# Side-chain replacements in a minibinder against an FMN reductase-like protein

The target, an NADPH-dependent FMN reductase-like domain-containing protein from ecological metagenomes: MAKIVIVQGSLNPESKTAVVVEEAEKVLKTRNIEFETLDLRSLKLQFCDGRNLADYNEDMQQAYRILESADAFIFAMPVYCWSMSGVVKNLIDITAGALENKVAGILCNAGGNRSFMSSADLINVLYYESGVMTVHPVVYTSTEDFEDGKLVAQKPLAKIPTMVTALMKQVGGKN

The starting binder, 73 residues long: SEEIRERYKKLAEESVERLLEFQEENGLKPPSEEEAEIEKEDLLRFMIRVFSQGLDPDRNFELLKKLMLDFFN

This is the structural model for those sequences.
Amino acid sequence: MAKIVIVQGSLNPESKTAVVVEEAEKVLKTRNIEFETLDLRSLKLQFCDGRNLADYNEDMQQAYRILESADAFIFAMPVYCWSMSGVVKNLIDITAGALENKVAGILCNAGGNRSFMSSADLINVLYYESGVMTVHPVVYTSTEDFEDGKLVAQKPLAKIPTMVTALMKQVGGKN
Amino acid sequence: SEEIRERYKKLAEESVERLLEFQEENGLKPPSEEEAEIEKEDLLRFMIRVFSQGLDPDRNFELLKKLMLDFFN
């Protein structure tokens, strides 16, 4: 059975991106899909400086092994400056080899609604660097979608299982 | 080219219209005329400046259109 790795790409201890990840985890659990969450908050991150993987710390090497074990990914990114966060890009800079020719879904969280196309950079990086194809819909959340720290808006909540269905179809269709 | 820029401009204009409808549907206060113009300029800048002049503007156009539909539908 396929294994999904979710990347929680926010470093904020009170991350709304992590709350969206929790909703995706519920969908995967309900559907009995094997998954592992790589939460960047739990890693001692290093900046990419062009070294070989073996020269980074154990956390970066472990992140590579976790990603390599996946059949597909869900990248959850906070939106910064109309794009992915720098730490998500940095993770890809170091671990792109583990992503090669797999498929991904995307979750986003932003402060406002204007940046709903901001995952385009991540999609292009994944495609051109690693041959990763992204499924749709991309799930985009913003501040008004939350109440008391929980994701409550019906449209993004409904899109999460739709994205998971599309993701699993791509993984299953290739086997 | 001018054809590519026109397609991106129309997509940005549709995106702004849908944003205004989204705000109204969700009980959000509509932006002032000045705020709406700023939002349009930001979106046009994002689409045209970054994606229409890149390596594959046709692919980027279809991607941005999908992301707009992903959000509003």
């Amino acid at each position: 059975m396929a294994k999904i790795v979710i990347v929680q790409g926010s470093l904020n201890p009170e991350s709304k991106t992590a709350v969206v990840v929790e909703e995706a985890e519920k969908v995967l659990k309900t559907r009995n899909i094997e998954f592992e969450t790589l939460d960047l908050r739990s890693l001692k991150l290093q900046f990419c400086d062009g070294r070989n993987l073996a020269d980074y710390n154990e956390d970066m090497q472990q992140a590579y092994r976790i990603l390599e074990s996946a059949d597909a990914f869900i990248f959850a990114m906070p939106v910064y400056c109309w794009s992915m966060s720098g730490v998500v890009k940095n993770l890809i800079d170091i671990t792109a080899g583990a992503l090669e020719n797999k498929v991904a879904g995307i979750l986003c969280n932003a402060g406002g609604n204007r940046s709903f196309m901001s995952s385009a950079d991540l999609i292009n990086v994944l495609y051109y660097e690693s041959g990763v194809m992204t499924v749709h819909p991309v799930v985009y959340t913003s501040t008004e979608d939350f109440e008391d720290g929980k994701l409550v808006a019906q449209k993004p909540l409904a899109k999460i299982p739709t994205m998971v269905t599309a993701l699993m179809k791509q993984v299953g269709g290739k086997n | 080219s001018e054809e590519i820029r026109e397609r991106y401009k129309k997509l940005a204009e549709e995106s702004v219209e849908r944003l205004l409808e989204f705000q109204e549907e969700n009980g959000l206060k509509p932006p002032s005329e000045e705020e709406a113009e700023i939002e349009k300029e930001d979106l046009l800048r994002f689409m045209i400046r970054v994606f229409s002049q890149g390596l594959d503007p046709d692919r980027n156009f279809e991607l941005l259109k999908k992301l707009m539909l992903d959000f509003f539908n």

The site centres on a helical stretch of the target carrying F116, M117, A120, I123, N124 and Y127, bordered by loops bearing W82, R114 and H136. The binder lays three helices against it. Below, residues numbered up to 73 are the binder's, and higher numbers are the target's.

All structures, and all judgements of whether binding rises, falls or holds, are computed rather than measured. Each mutant is made from the running best, initially the starting binder.

## L28S and D56V

Both positions lie in binder loops, L28 grazing target N113 and E144, and D56 grazing Y128. In terms of predicted binding, the pair is a step backward and is dropped. The mutant cannot be placed reliably on the target. Such marginal contacts hardly explain this, though the loops may help position the helices.

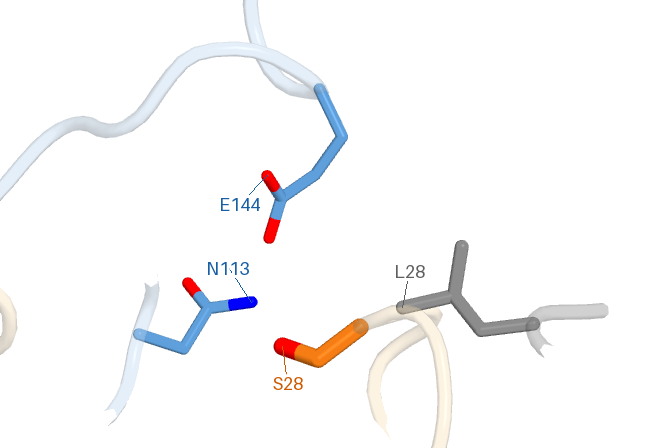
L28S near N113 and E144, overlaid on the earlier pose, with the old side chain gray, the new one orange and target residues blue. Dashes in these pictures mark polar contacts in a single prediction; the text counts only contacts that most of the models share.

## D42P

D42, in helix 2, rests against target W82 and forms a salt bridge with R114. The predicted effect of proline is improved engagement, and this mutant becomes the running best.

P42 keeps the W82 contact but gives up the salt bridge. Binder R49 now pairs with target D121 and hydrogen-bonds to the W82 backbone, and F46 reaches S118. Meanwhile L19 and F22 leave N113, and E39 leaves R114. Proline constrains the backbone, so the gain may come from a reseating of helix 2.

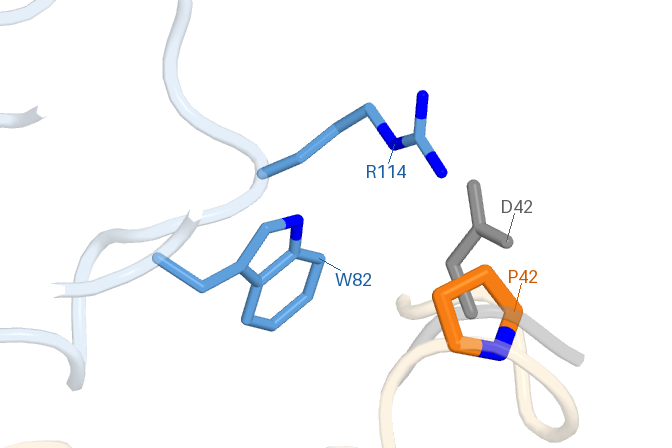
D42P beside target W82 and R114.

## I38E

I38, in helix 2, lies against target F116. Under I38E, predicted binding is essentially unaffected, and the running best stays. The glutamate finds no stable partner, while neighbouring E39 regains R114. Either the isoleucine contact is worth little or the two changes offset each other.

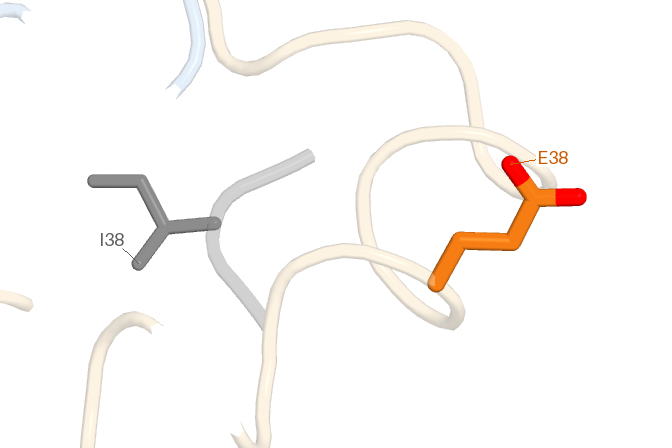
I38E, with the old binder overlaid on the new pose and no target residue close enough to draw.

## S52K and N60Q

S52, in helix 2, has no lasting target contact, whereas N60, in helix 3, hydrogen-bonds to target N124. This variant is predicted to perform far worse than the running best and is discarded. No dependable pose emerges. Glutamine's extra methylene could spoil the hydrogen-bond geometry, but the lysine may contribute too.

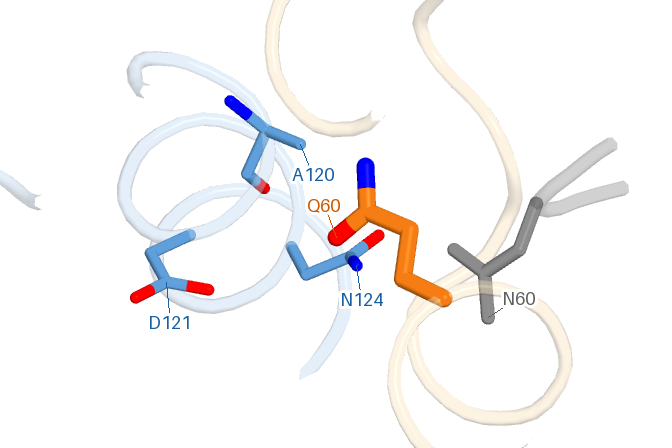
N60Q, overlaid on the earlier pose, near target A120, D121 and N124.

## L67E

L67, in helix 3, sits among target M117, A120 and V138. In terms of predicted binding, glutamate is a large step backward, so leucine stays. The model no longer settles on a clear complex. The likely cause is the cost of stripping water from a carboxylate and burying it among nonpolar side chains.

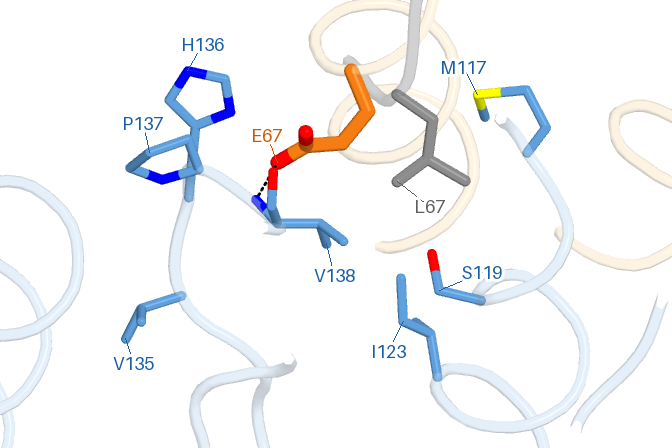
L67E amid target residues including M117, I123 and V138.

## P42A, R59L and L64A

P42 touches target W82. In helix 3, R59 hydrogen-bonds to N124 and lies against Y127, and L64 contacts M117. Computed engagement is sharply reduced, and none of these replacements is kept.

The pose becomes uncertain. Leucine cannot supply arginine's hydrogen bond, and alanine offers M117 less surface, but the loss cannot be assigned to one replacement.

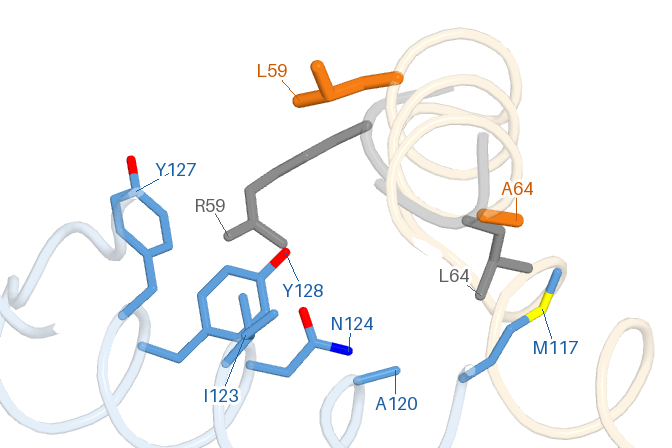
R59L and L64A facing target residues including M117, N124 and Y127.

## R49T and G54V

R49, in helix 2, pairs with target D121 and hydrogen-bonds to the W82 backbone. G54 is a loop residue with no consistent target contact. Under these replacements, predicted binding is far worse, and both are set aside.

There is no trustworthy pose to inspect. Threonine lacks arginine's reach and charge, and valine may strain a turn that suits glycine; either could be responsible.

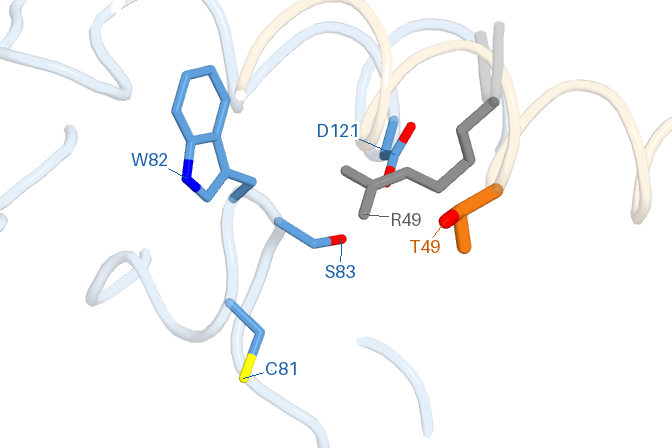
R49T, overlaid on the earlier pose, near target W82 and D121.

## K66L

K66, in helix 3, leans on target H136. The leucine variant is predicted to perform worse than the running best, so lysine remains. L66 still touches H136, and E39 picks up R114, leaving no obvious explanation in the contacts. Perhaps this position is exposed enough to prefer a charged tip.

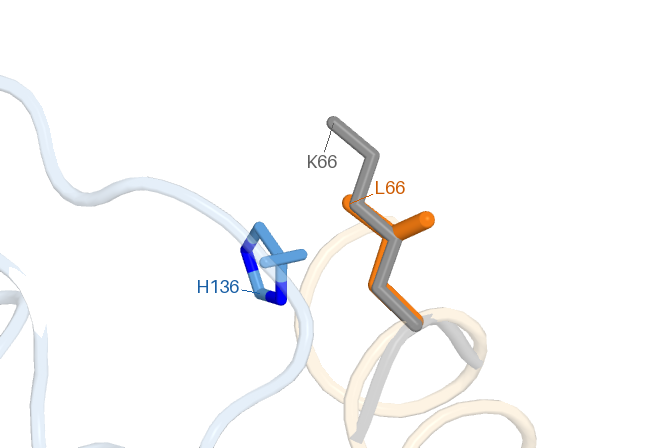
K66L next to target H136.

## L64I and F72Y

In helix 3, L64 contacts target M117, while F72 lies against F116 and hydrogen-bonds through its backbone to K155. In terms of predicted binding, the pair is a large improvement and becomes the running best.

I64 and Y72 keep the same partners. Elsewhere, F46 moves from M117 and S118 to A120, the D56 backbone gains a hydrogen bond to Y128, and R49 loses its bond to W82. These conservative replacements may let the helices settle more snugly, although neither can be credited separately.

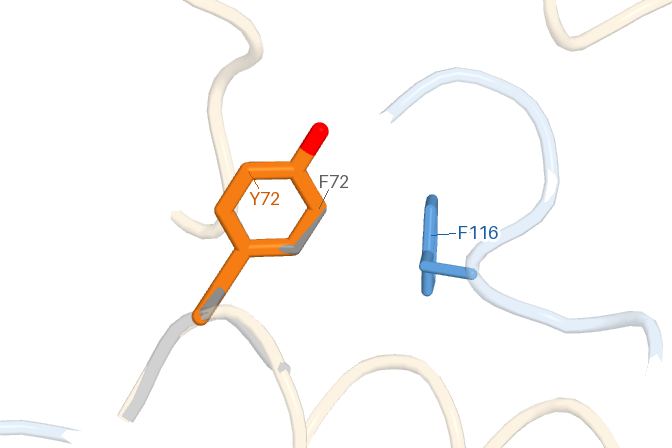
F72Y against target F116.

## E39Q, L55F and L63N

E39, in helix 2, now contacts target F116, loop residue L55 rests on Y128, and L63, in helix 3, covers A120 and I123. The predicted effect is greatly reduced engagement, and the running best is unchanged.

Q39 only brushes F116. F55 keeps Y128 and adds N124, and L67 reaches I123, but N63 leaves A120 and just skims I123 and N124. A polar amide over that nonpolar patch is a plausible culprit, though it is not tested alone.

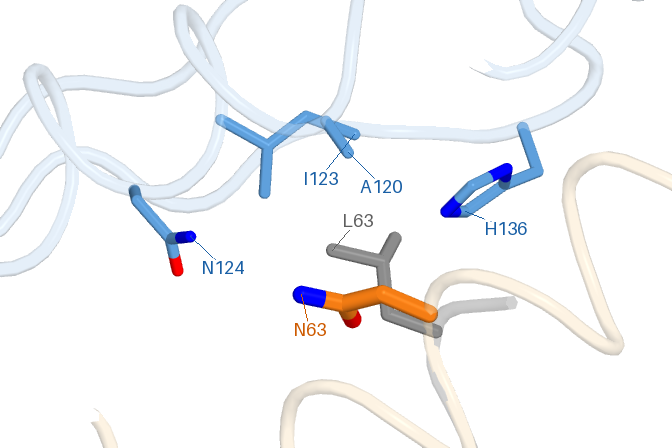
L63N near target A120, I123, N124 and H136.

## E39M, F46K and D70G

In helix 2, E39 touches target F116, and F46 contacts W82 and A120. D70, in helix 3, lies along H136, P137 and V138, hydrogen-bonding to H136, to the V138 backbone and, through its own backbone, to K159. Under these replacements, computed binding is far worse, and they are dropped.

No convincing pose remains. Lysine brings charge to a nonpolar contact, while glycine removes side-chain hydrogen bonds and tends to loosen a helix, so several causes are possible.

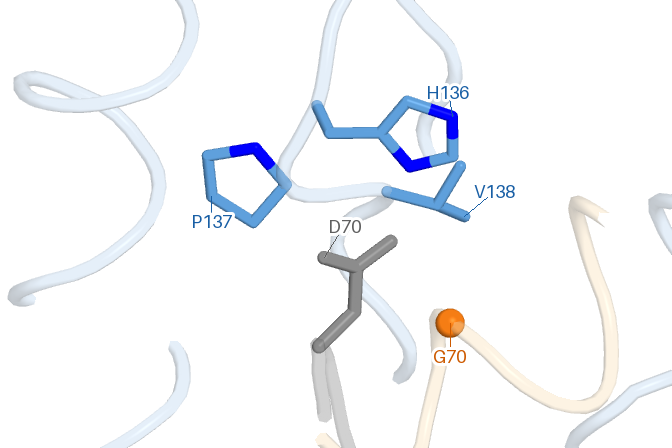
D70G, overlaid on the earlier pose, beside target H136, P137 and V138.

## F71H

F71, in helix 3, nestles against target N113, F116 and Y140, with a backbone hydrogen bond to K159. The histidine variant is predicted to perform far worse, so phenylalanine stays.

H71 retains all those partners, although F46 loses W82. Touching the same residues is evidently not enough: a smaller, more polar ring probably gains less from burial between the target's aromatics.

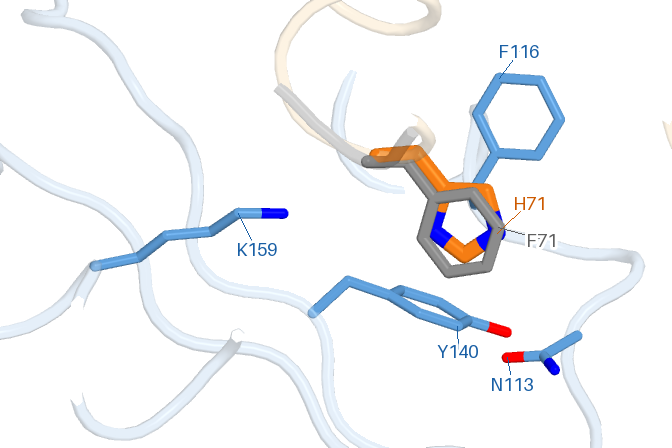
F71H among target N113, F116, Y140 and K159.

## I38E, P42D and M47F

All of these lie in helix 2, where I38 now touches target R114, P42 touches W82, and M47 has no persistent target contact. In terms of predicted binding, the combination is an improvement and becomes the running best.

E38, the restored D42 and the unchanged E41 all form salt bridges with R114. D42 keeps W82, and F47 stays off the target. An acidic cluster around the arginine is an attractive explanation, but F47 could also help within the binder. Earlier, I38E was neutral and proline outranked aspartate, so these preferences seem to depend on context.

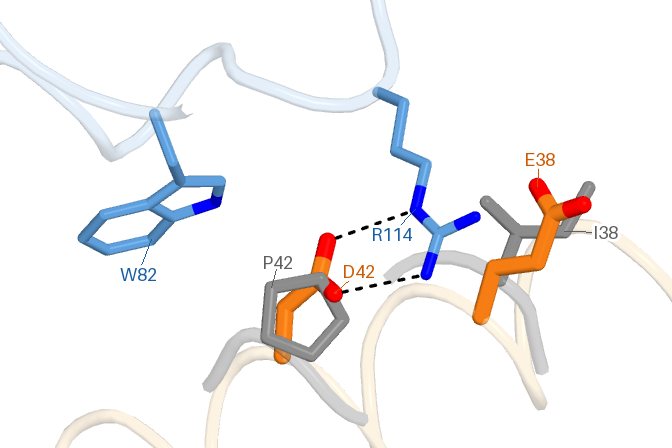
P42D and I38E beside target W82 and R114.

## D42N, F46Y and Y72A

D42 pairs with target R114 and touches W82, F46 contacts W82 and A120, and Y72 lies against F116. Predicted engagement is reduced, and this mutant is not carried forward.

N42 keeps W82 without the salt bridge. Y46 keeps A120 but trades W82 for a hydrogen bond to N124, and A72 retains only the backbone bond to K155. E38 also releases R114, while E39 leaves F116 to pair with the arginine, which P30 and F71 now touch. The new contacts apparently do not repay the lost packing and charge pairing.

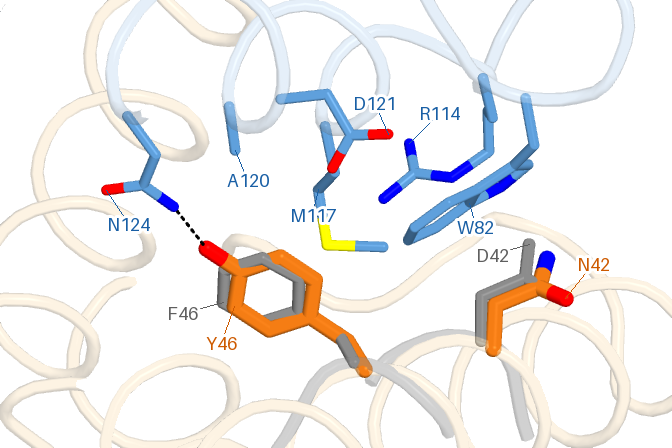
F46Y and D42N near target residues including W82, R114, A120 and N124.

## D42H and D70Y

D42 engages target W82 and R114, and D70 hydrogen-bonds to H136 and the V138 backbone. Under this pair, predicted binding is far worse, and both aspartates stay.

The binder's placement becomes unreliable. Since position 42 has tolerated losing its charge, suspicion falls on bulky tyrosine disrupting the hydrogen bonds at 70, though histidine may also fit poorly.

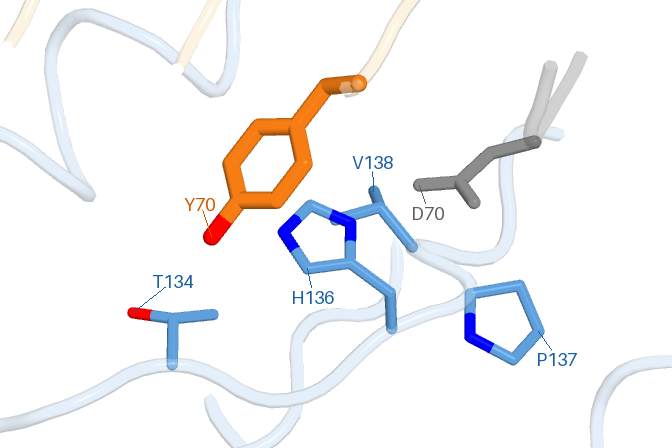
D70Y, overlaid on the earlier pose, by target H136, P137 and V138.

## L55I

L55, in the loop before helix 3, rests on target Y128. The isoleucine variant is predicted to perform worse than the running best and is dropped.

I55 scarcely reaches Y128, and the D56 backbone loses its hydrogen bond there. F46 leaves W82 and M68 leaves M117, although D42 and D70 add packing on R114 and V138, respectively. Branching closer to the backbone probably shifts the loop, with effects across the interface.

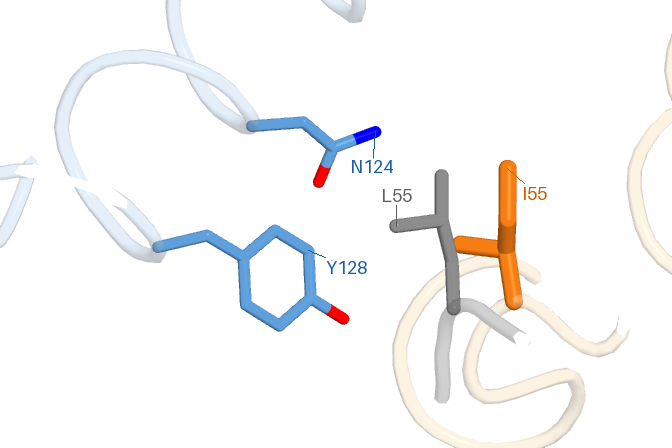
L55I near target N124 and Y128.

## L55K, L67F and F71H

L55 contacts target Y128, L67 sits among M117, A120 and V138, and F71 meets N113, F116 and Y140. In terms of predicted binding, the set is a large step backward and is discarded.

No credible pose is found. F71H was already very costly alone, so this says little about whether lysine suits position 55 or phenylalanine fits at 67.

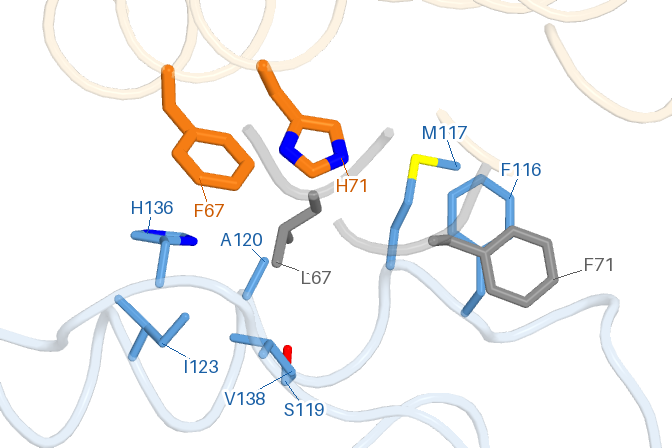
L67F and F71H, overlaid on the earlier pose, facing target residues including F116, M117, A120 and V138.

## The final design and what the target wants

The overall best is the I38E, P42D and M47F mutant: SEEIRERYKKLAEESVERLLEFQEENGLKPPSEEEAEEEKEDLLRFFIRVFSQGLDPDRNFELIKKLMLDFYN

It differs from the start by I38E, M47F, L64I and F72Y, position 42 having returned to aspartate. It is predicted to bind far better than the start, with a confidently modelled interface.

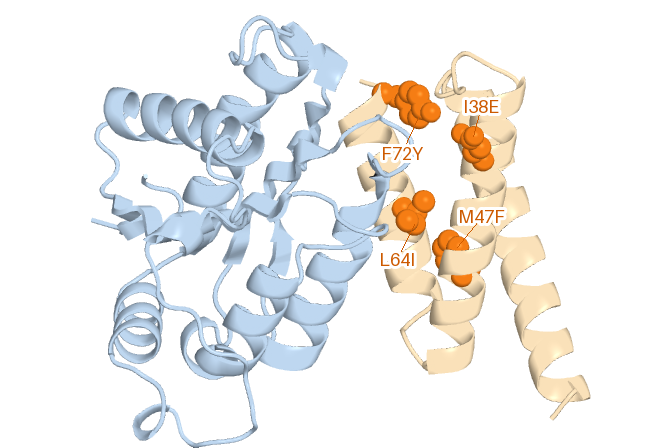
The whole final complex, with the target pale blue, the binder pale orange and side chains that differ from the start as orange spheres.

The predictions favor a nonpolar core carried mainly by helix 3: L63, I64 and L67 over target M117, A120, I123 and V138, with M68, F71 and Y72 around F116. F46 adds an aromatic contact with W82 and A120, and leucine at 55 suits Y128. The single-replacement evidence is strongest for L67 and F71.

Around that core, they favor matched polar groups: R59 and N60 toward target N124, D70 toward H136 and the V138 backbone, and acids at 38, 41 and 42 toward R114. These assignments are less certain, resting largely on modelled contacts and combined replacements.

The changes to avoid, by these predictions, are a buried charge at 67, a polar ring at 71, isoleucine at 55 and leucine in place of K66. Even a replacement that keeps all its target partners can lower predicted binding if its shape or polarity suits them less well.